The target is a toxin from Rothia: MKFIFLPSAAKHGYTEADALNAMENHMHEIHNFDGSRTPGRPTTTLHIGMAENGDIIEVLSHYITPDVIIFHCMKLRGKTLARVYSLDI

The starting binder is a nanobody, numbered sequentially along its chain: QVQLVESGGGLVQAGGSLRLSCAASGSDSDLFFMGWYRQAPGKQRDFLAVILSDEDAAYADSVKGRFTISRDNAKNTAYLQMNSLKVEDTAVYYCAAATRRRLSGRYWGQGTQVTVSS

Modelled complex:
């Protein structure tokens, strides 16, 4: 298994190390975050956790066997947290 | 330790407005987010709004356009302005908050009753 940190995940100044730290020590992990059940497409997993500098970040990934593709990594947004808390119902 | 105290609830006619306040106090005042929830009798607690320390805010679809969350970081206080109230908004309204030291959990207030009459 390896982690692939896409250019899209690097857009906001966070590194693969930041994303991995948030994923390993996450405060939230939500599988199938986008709610889509399209056959043949990988599901999206959300992690909310800390970057190495202590920023609270959101990380989106796909598990595409045997690898994890990190395609989004940025400072946590209020709308992401609102979606998490709305789904907890 | 953080204590949350809601205020501003009461009885209001449909179409009216109320402004709720949630004052936070205690030894851990680095509030990363503050938010509002409500619970009607016989229903689950519903998420309404959240506001982060940088004032980035988001809303549940059911209240977008009618409710506005804001915060005053100097006072550790969040506000919920509720306009165009409907009978279905009748509930106990709860404030919630998290600190950077305790992000995996939330502190809760005891709630304030809002009753909307037709």
């Amino acid at each position: 298994m390896k982690f692939i940190f896409l250019p899209s995940a690097a857009k906001h100044g966070y590194t693969e190390a930041d994303a991995l730290n948030a994923m390993e020590n996450h405060m939230h992990e939500i599988h199938n975050f986008d709610g889509s059940r399209t056959p043949g497409r990988p599901t999206t997993t959300l992690h909310i956790g800390m970057a190495e500098n202590g920023d609270i970040i959101e990380v989106l990934s796909h598990y595409i066997t045997p690898d994890v593709i990190i395609f989004h990594c940025m400072k946590l947004r209020g709308k992401t947290l609102a979606r998490v808390y709305s789904l907890d119902i | 330790q953080v204590q949350l105290v809601e205020s501003g609830g009461g009885l209001v006619q449909a179409g009216g407005s109320l402004r709720l306040s949630c004052a936070a106090s205690g030894s851990d005042s680095d509030l990363f987010f503050m938010g509002w929830y409500r619970q009607a009798p016989g229903k689950q607690r519903d998420f309404l709004a959240v506001i982060l320390s940088d004032e980035d805010a988001a809303y549940a679809d059911s209240v977008k356009g009618r409710f506005t969350i804001s915060r005053d970081n100097a006072k550790n206080t969040a506000y919920l302005q509720m306009n165009s109230l409907k009978v279905e908004d009748t509930a106990v309204y709860y404030c919630a908050a998290a600190t950077r030291r305790r992000l995996s959990g939330r502190y809760w207030g005891q709630g304030t009753q809002v009753t909307v009459s037709s």

All structures and outcomes described here come from a computational model, and none has been checked by experiment.

## Design 1: R100G

R100, in the binder's CDR3, only brushes the target's M50, G54 and I56, and this swap removes its side chain. The design is a much poorer predicted binder, and the model cannot place it reliably. Such light contacts hardly explain the loss, though glycine may also loosen the loop.

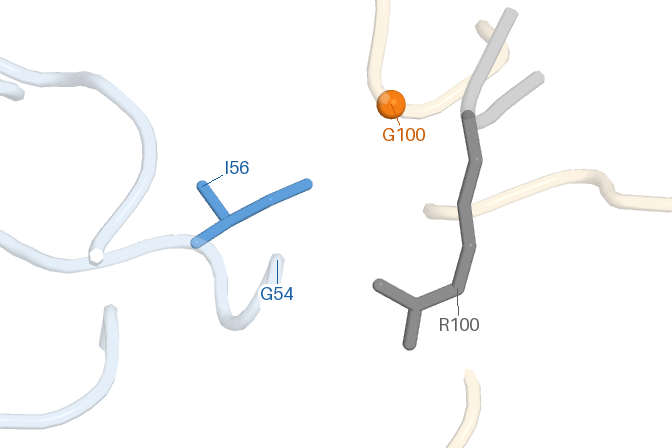
R100G beside target G54 and I56, with the old side chain in gray, the new one in orange and target residues in blue. In every panel, a dashed line is a polar contact in that particular model; a bond that most other predictions lack is treated as absent in the text.

## Design 2: R106N

Further along CDR3, R106 rests against Y85 in a target helix. With asparagine here, predicted affinity decreases, and no dependable pose emerges. Arginine can lay its long chain and flat, charged tip against an aromatic ring, whereas asparagine is probably too short.

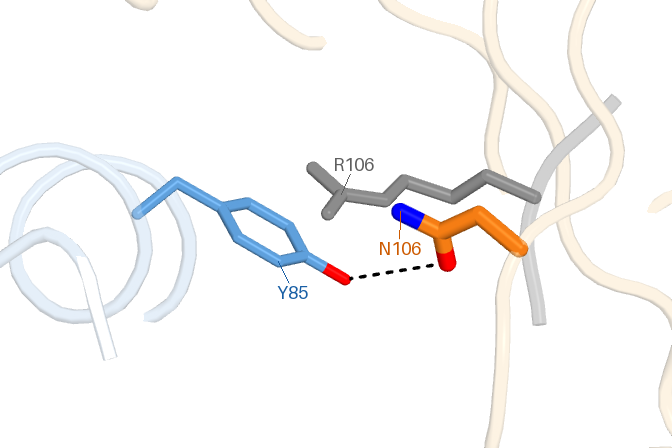
R106N with target Y85.

## Design 3: A58Q

The binder's A58, in CDR2, sits against target G78 and K79 on the same helix. Glutamine is predicted to be very damaging, leaving the binding mode uncertain. A target glycine lets a partner come right up to the backbone, so there may be little room for a longer side chain.

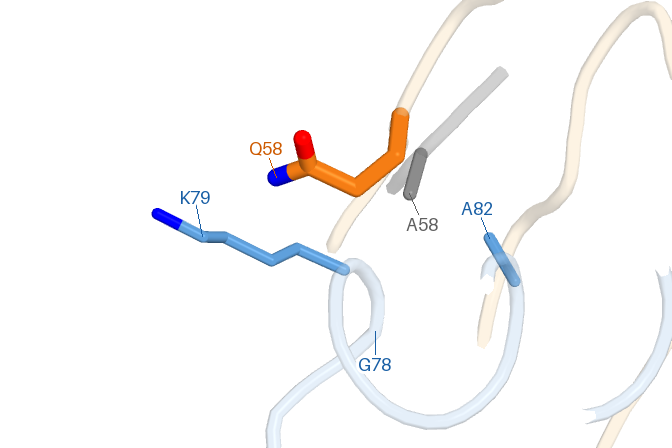
A58Q with target G78, K79 and A82.

## Design 4: A58K

Lysine now replaces the same alanine facing target G78 and K79. The predicted effect is strongly negative, again without a trustworthy pose. Repulsion from the target's K79 could contribute, but neutral glutamine also fares badly, which makes size the simpler explanation.

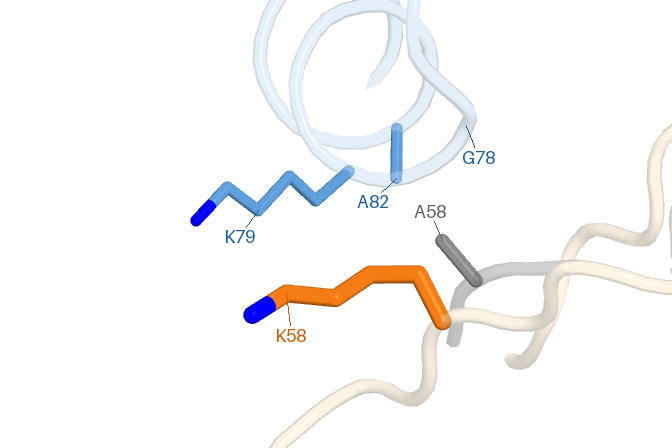
A58K with target G78, K79 and A82.

## Design 5: R106Y

This swap offers the target's Y85 an aromatic neighbour in place of the binder's R106. The design is expected to be a much weaker binder, and its position on the target is unresolved. Two rings can stack well, but a rigid tyrosine may be unable to follow the path of a flexible arginine.

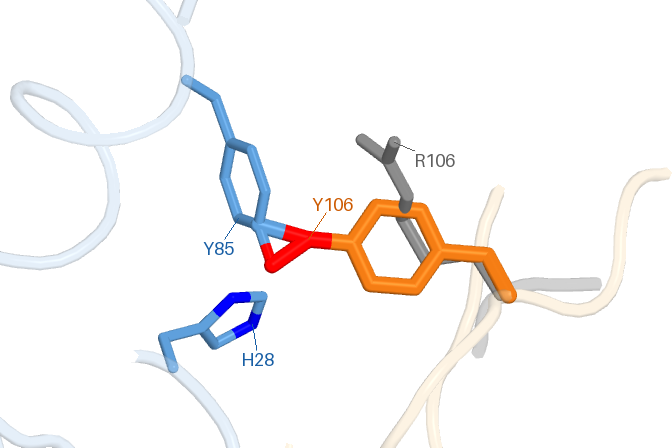
R106Y with target H28 and Y85.

## Design 6: R100A

Alanine takes the place of R100, which grazes target M50, G54 and I56. Predicted affinity decreases sharply, and the model settles on no convincing complex. Alanine lacks glycine's unusual backbone freedom, so the shared problem is more likely the loss of arginine's length or charge.

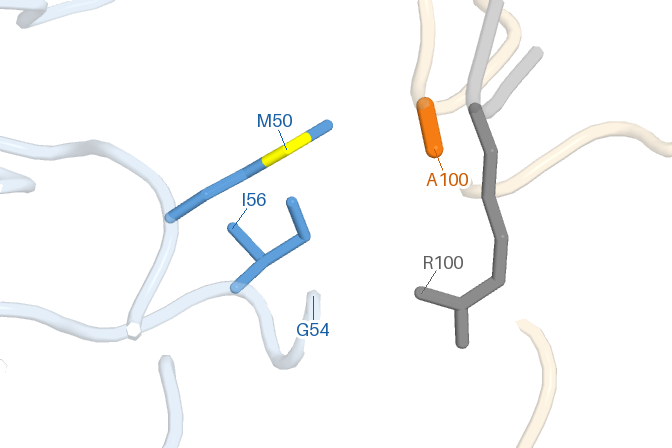
R100A with target M50, G54 and I56.

## Design 7: F32S

In CDR1, the binder's F32 lies against the target's hydrophobic I56 and L76. Serine is predicted to be tolerated, with essentially no change, and the baseline stays as it is. The small hydroxyl side chain keeps only a faint contact with I56, suggesting that the ring contributes little overall.

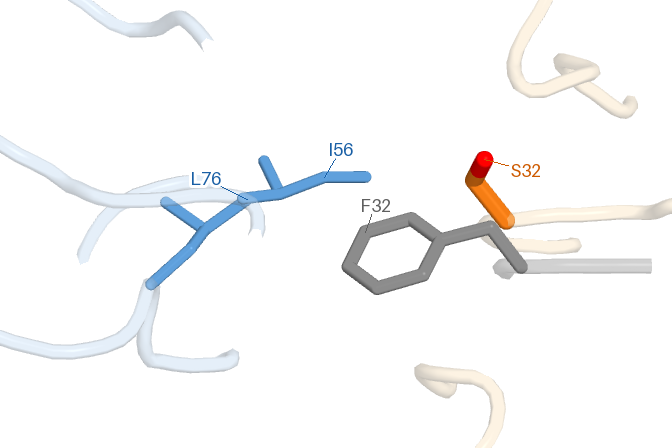
F32S with target I56 and L76.

## Design 8: L52E

L52, in CDR2, leans on target R77 and G78, where a loop enters the helix. The glutamate version is a poorer predicted binder, with no well-defined pose. A salt bridge to R77 might look attractive, but leucine's nonpolar surface seems to be worth more here.

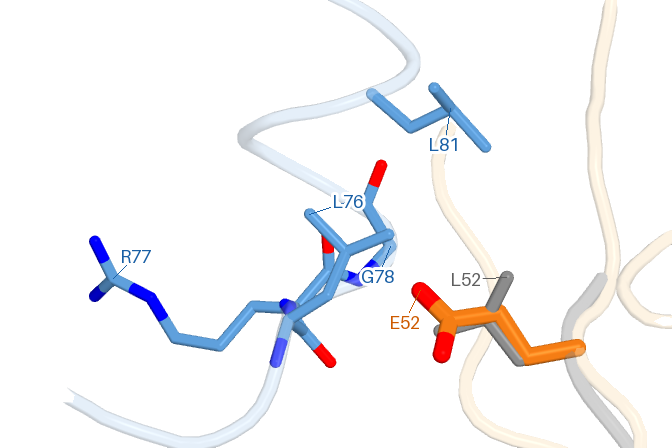
L52E, laid onto the baseline's pose, with target L76, R77, G78 and L81.

## Design 9: L52S

The same leucine, against target R77 and G78, becomes serine. This is predicted to be highly damaging, and the docking is again uncertain. Both polar swaps probably sacrifice hydrophobic packing, with serine also giving up the bulk that glutamate retains.

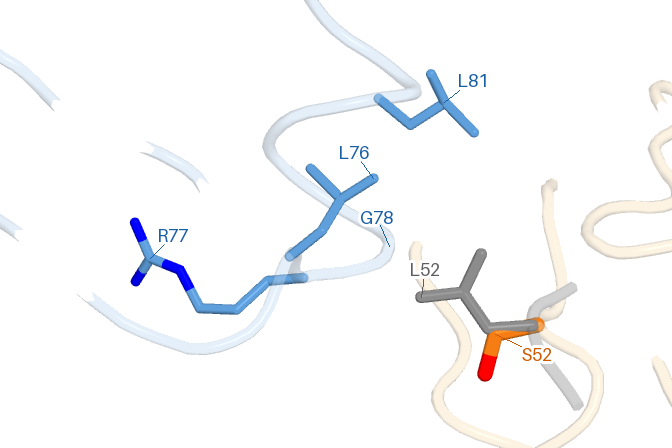
L52S with target L76, R77, G78 and L81.

## Design 10: L103Y

The binder's L103, in CDR3, nestles against M27 and I56 on the target's strands. With tyrosine, the design is expected to be a far weaker binder, and the model offers no reliable placement. This nonpolar patch may fit a compact aliphatic group better than a long ring tipped with a hydroxyl.

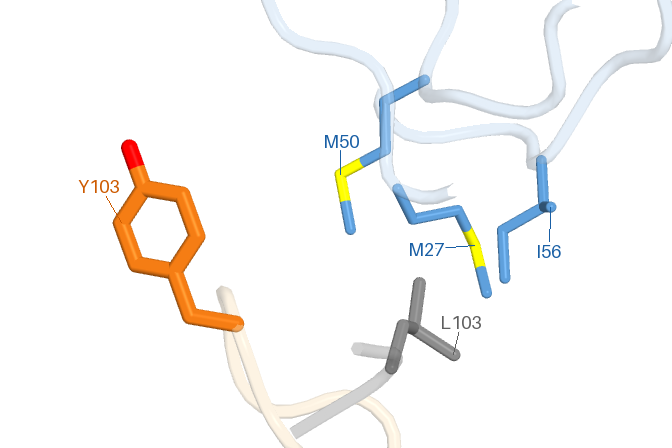
L103Y, laid onto the baseline's pose, with target M27, M50 and I56.

## Design 11: F33V

F33, in CDR1, meets L81 and Y85 on the target helix. Valine gives a much better predicted binder, which becomes the baseline. V33 keeps the L81 contact, and the binder's V50 now reaches Y85, although L103 loses target I56. The smaller hydrophobic side chain may let the helix settle more comfortably against the nanobody.

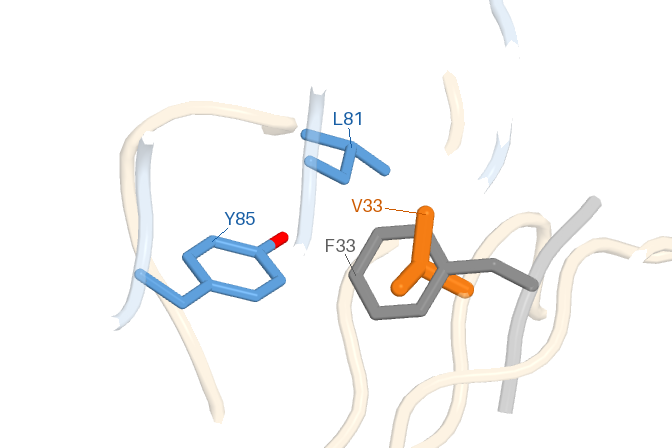
F33V with target L81 and Y85.

## Design 12: R106I

On the baseline carrying F33V, isoleucine replaces R106, which still lies against target Y85. The predicted effect is negative. I106 makes no lasting contact with the target, so hydrophobicity alone seems insufficient. Taken with asparagine and tyrosine, this suggests a need for arginine's flexible reach, and perhaps its charge.

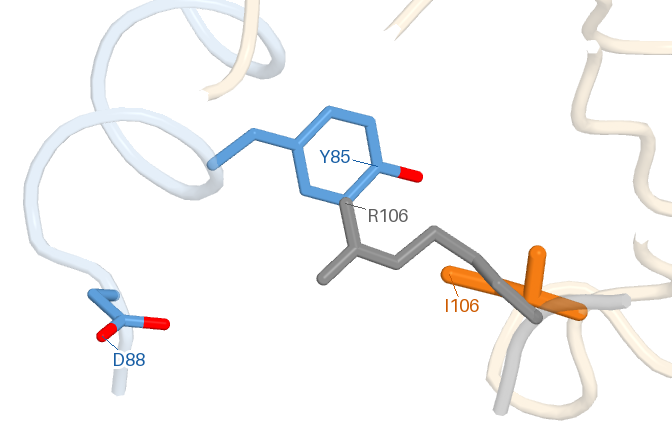
R106I with target Y85 and D88.

## Design 13: A58G

This swap removes the methyl group that the binder's A58 presents to target G78 and K79. Predicted affinity increases, and A58G joins F33V in the baseline. G58 only skims target G78, K79 and A82. Elsewhere, the binder's L103 regains I56 while its F32 loses L76. Even alanine may crowd the helix, consistent with the results for glutamine and lysine.

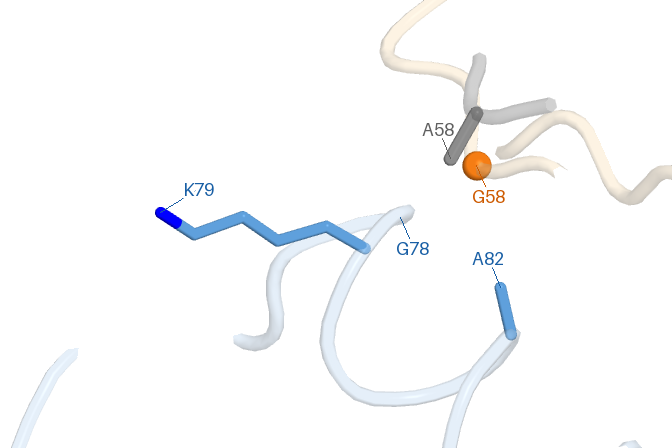
A58G with target G78, K79 and A82.

## Design 14: R100E

In the baseline, the binder's R100 now sits against target I56, and glutamate reverses its charge. The result is a poorer predicted binder. E100 merely grazes target M27, and the binder's L103 loses I56, though F32 recovers L76. Arginine's long chain may help hold CDR3 on this patch, but the contacts do not establish a role for its charge.

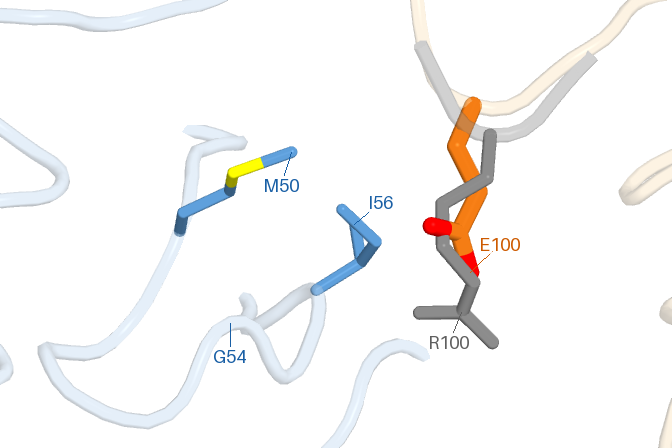
R100E with target M50, G54 and I56.

## Design 15: F32W

The binder's F32, now touching target I56, grows to tryptophan. The predicted effect is neutral, so the swap is not kept. W32 spreads across target M27, I56, L76 and L81, and the binder's R100 gains M50, but L103 loses I56. Since serine was also tolerated, this position appears permissive, and extra contacts need not improve the prediction.

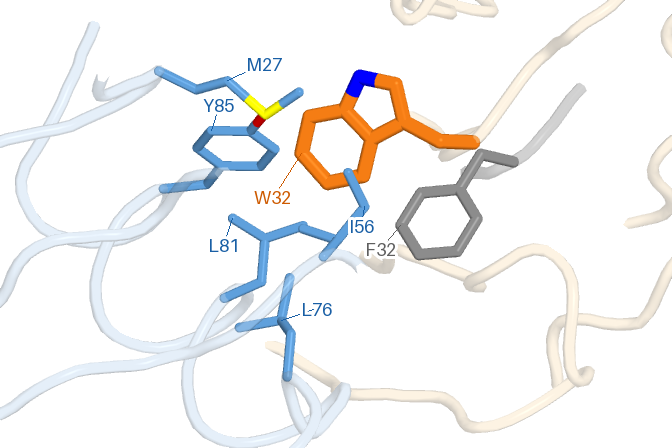
F32W with target M27, I56, L76, L81 and Y85.

## Design 16: G58Q

Glutamine replaces the baseline's G58, which lightly touches target G78, K79 and A82. The design is expected to be a much weaker binder. Q58 presses on those same residues and the binder's F32 regains L76, but V50 loses target L81, L52 loses L76, and L103 loses I56. The larger side chain probably wedges the surfaces apart, improving its own packing at the expense of others.

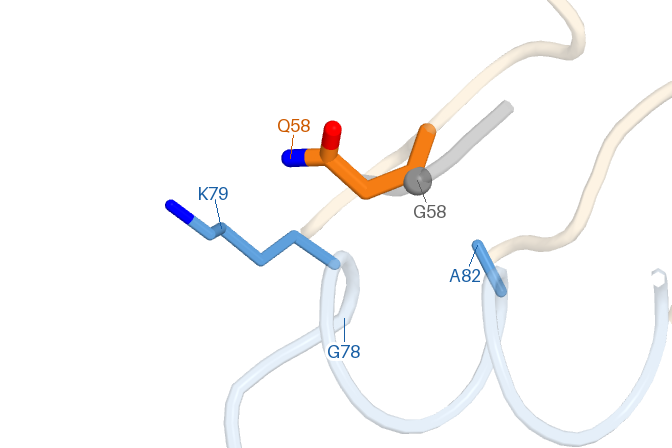
G58Q with target G78, K79 and A82.

## Design 17: V50E

V50, in CDR2, is tucked against the target's L81, A82 and Y85. Glutamate is predicted to be damaging. E50 keeps those contacts and adds target G78, while the binder's F32 picks up L76. The likely cost is burying a carboxylate against a largely nonpolar helix face.

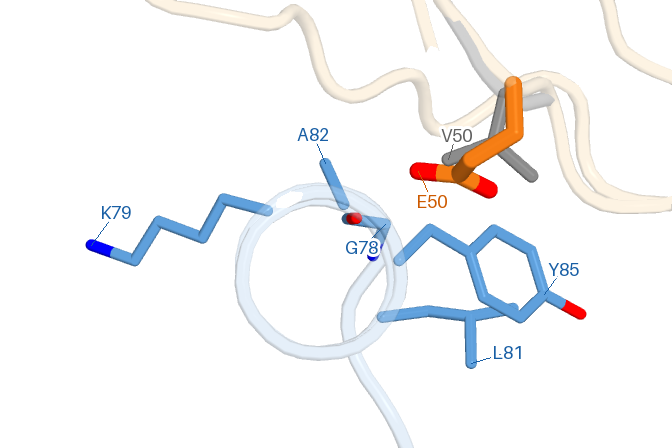
V50E with target G78, K79, L81, A82 and Y85.

## What the target wants

The best design is F33V+A58G, a much better predicted binder than the start, with a confidently modelled interface.

Its sequence is: QVQLVESGGGLVQAGGSLRLSCAASGSDSDLFVMGWYRQAPGKQRDFLAVILSDEDAGYADSVKGRFTISRDNAKNTAYLQMNSLKVEDTAVYYCAAATRRRLSGRYWGQGTQVTVSS

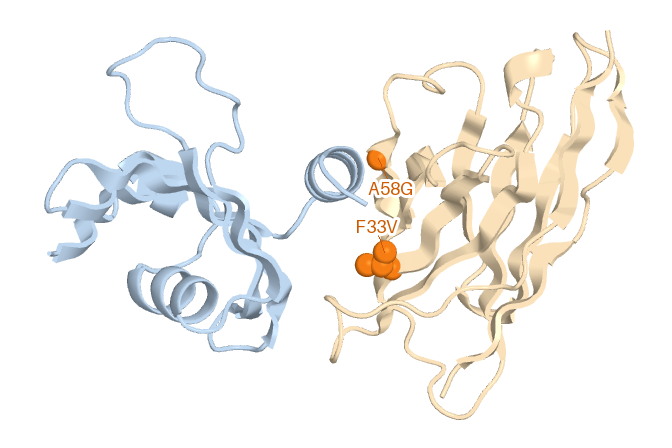
The whole final complex, with the target in pale blue, the binder in pale orange and the side chains that differ from the start as orange spheres.

The predictions favor a close, mostly hydrophobic fit against the target helix from G78 to S86. On the binder, that means compact nonpolar side chains at V33 and V50, leucine at 52 against the preceding target loop, and glycine at 58. The binder's F47 also lies against the helix, and its D56 hydrogen-bonds to the backbone of target G78, though neither was varied.

In CDR3, the predictions favor leucine at 103 against target M27 and I56, and long, flexible arginines at 100 and 106, against target I56 and Y85 respectively. Binder position 32 accepts both small and large side chains.

They argue against bulk at binder position 58, phenylalanine at 33, tyrosine at 103, polar replacements at 50 or 52, and giving up either of those arginines. Both predicted gains come from smaller side chains facing the helix, suggesting that room to sit closely matters more here than added contacts.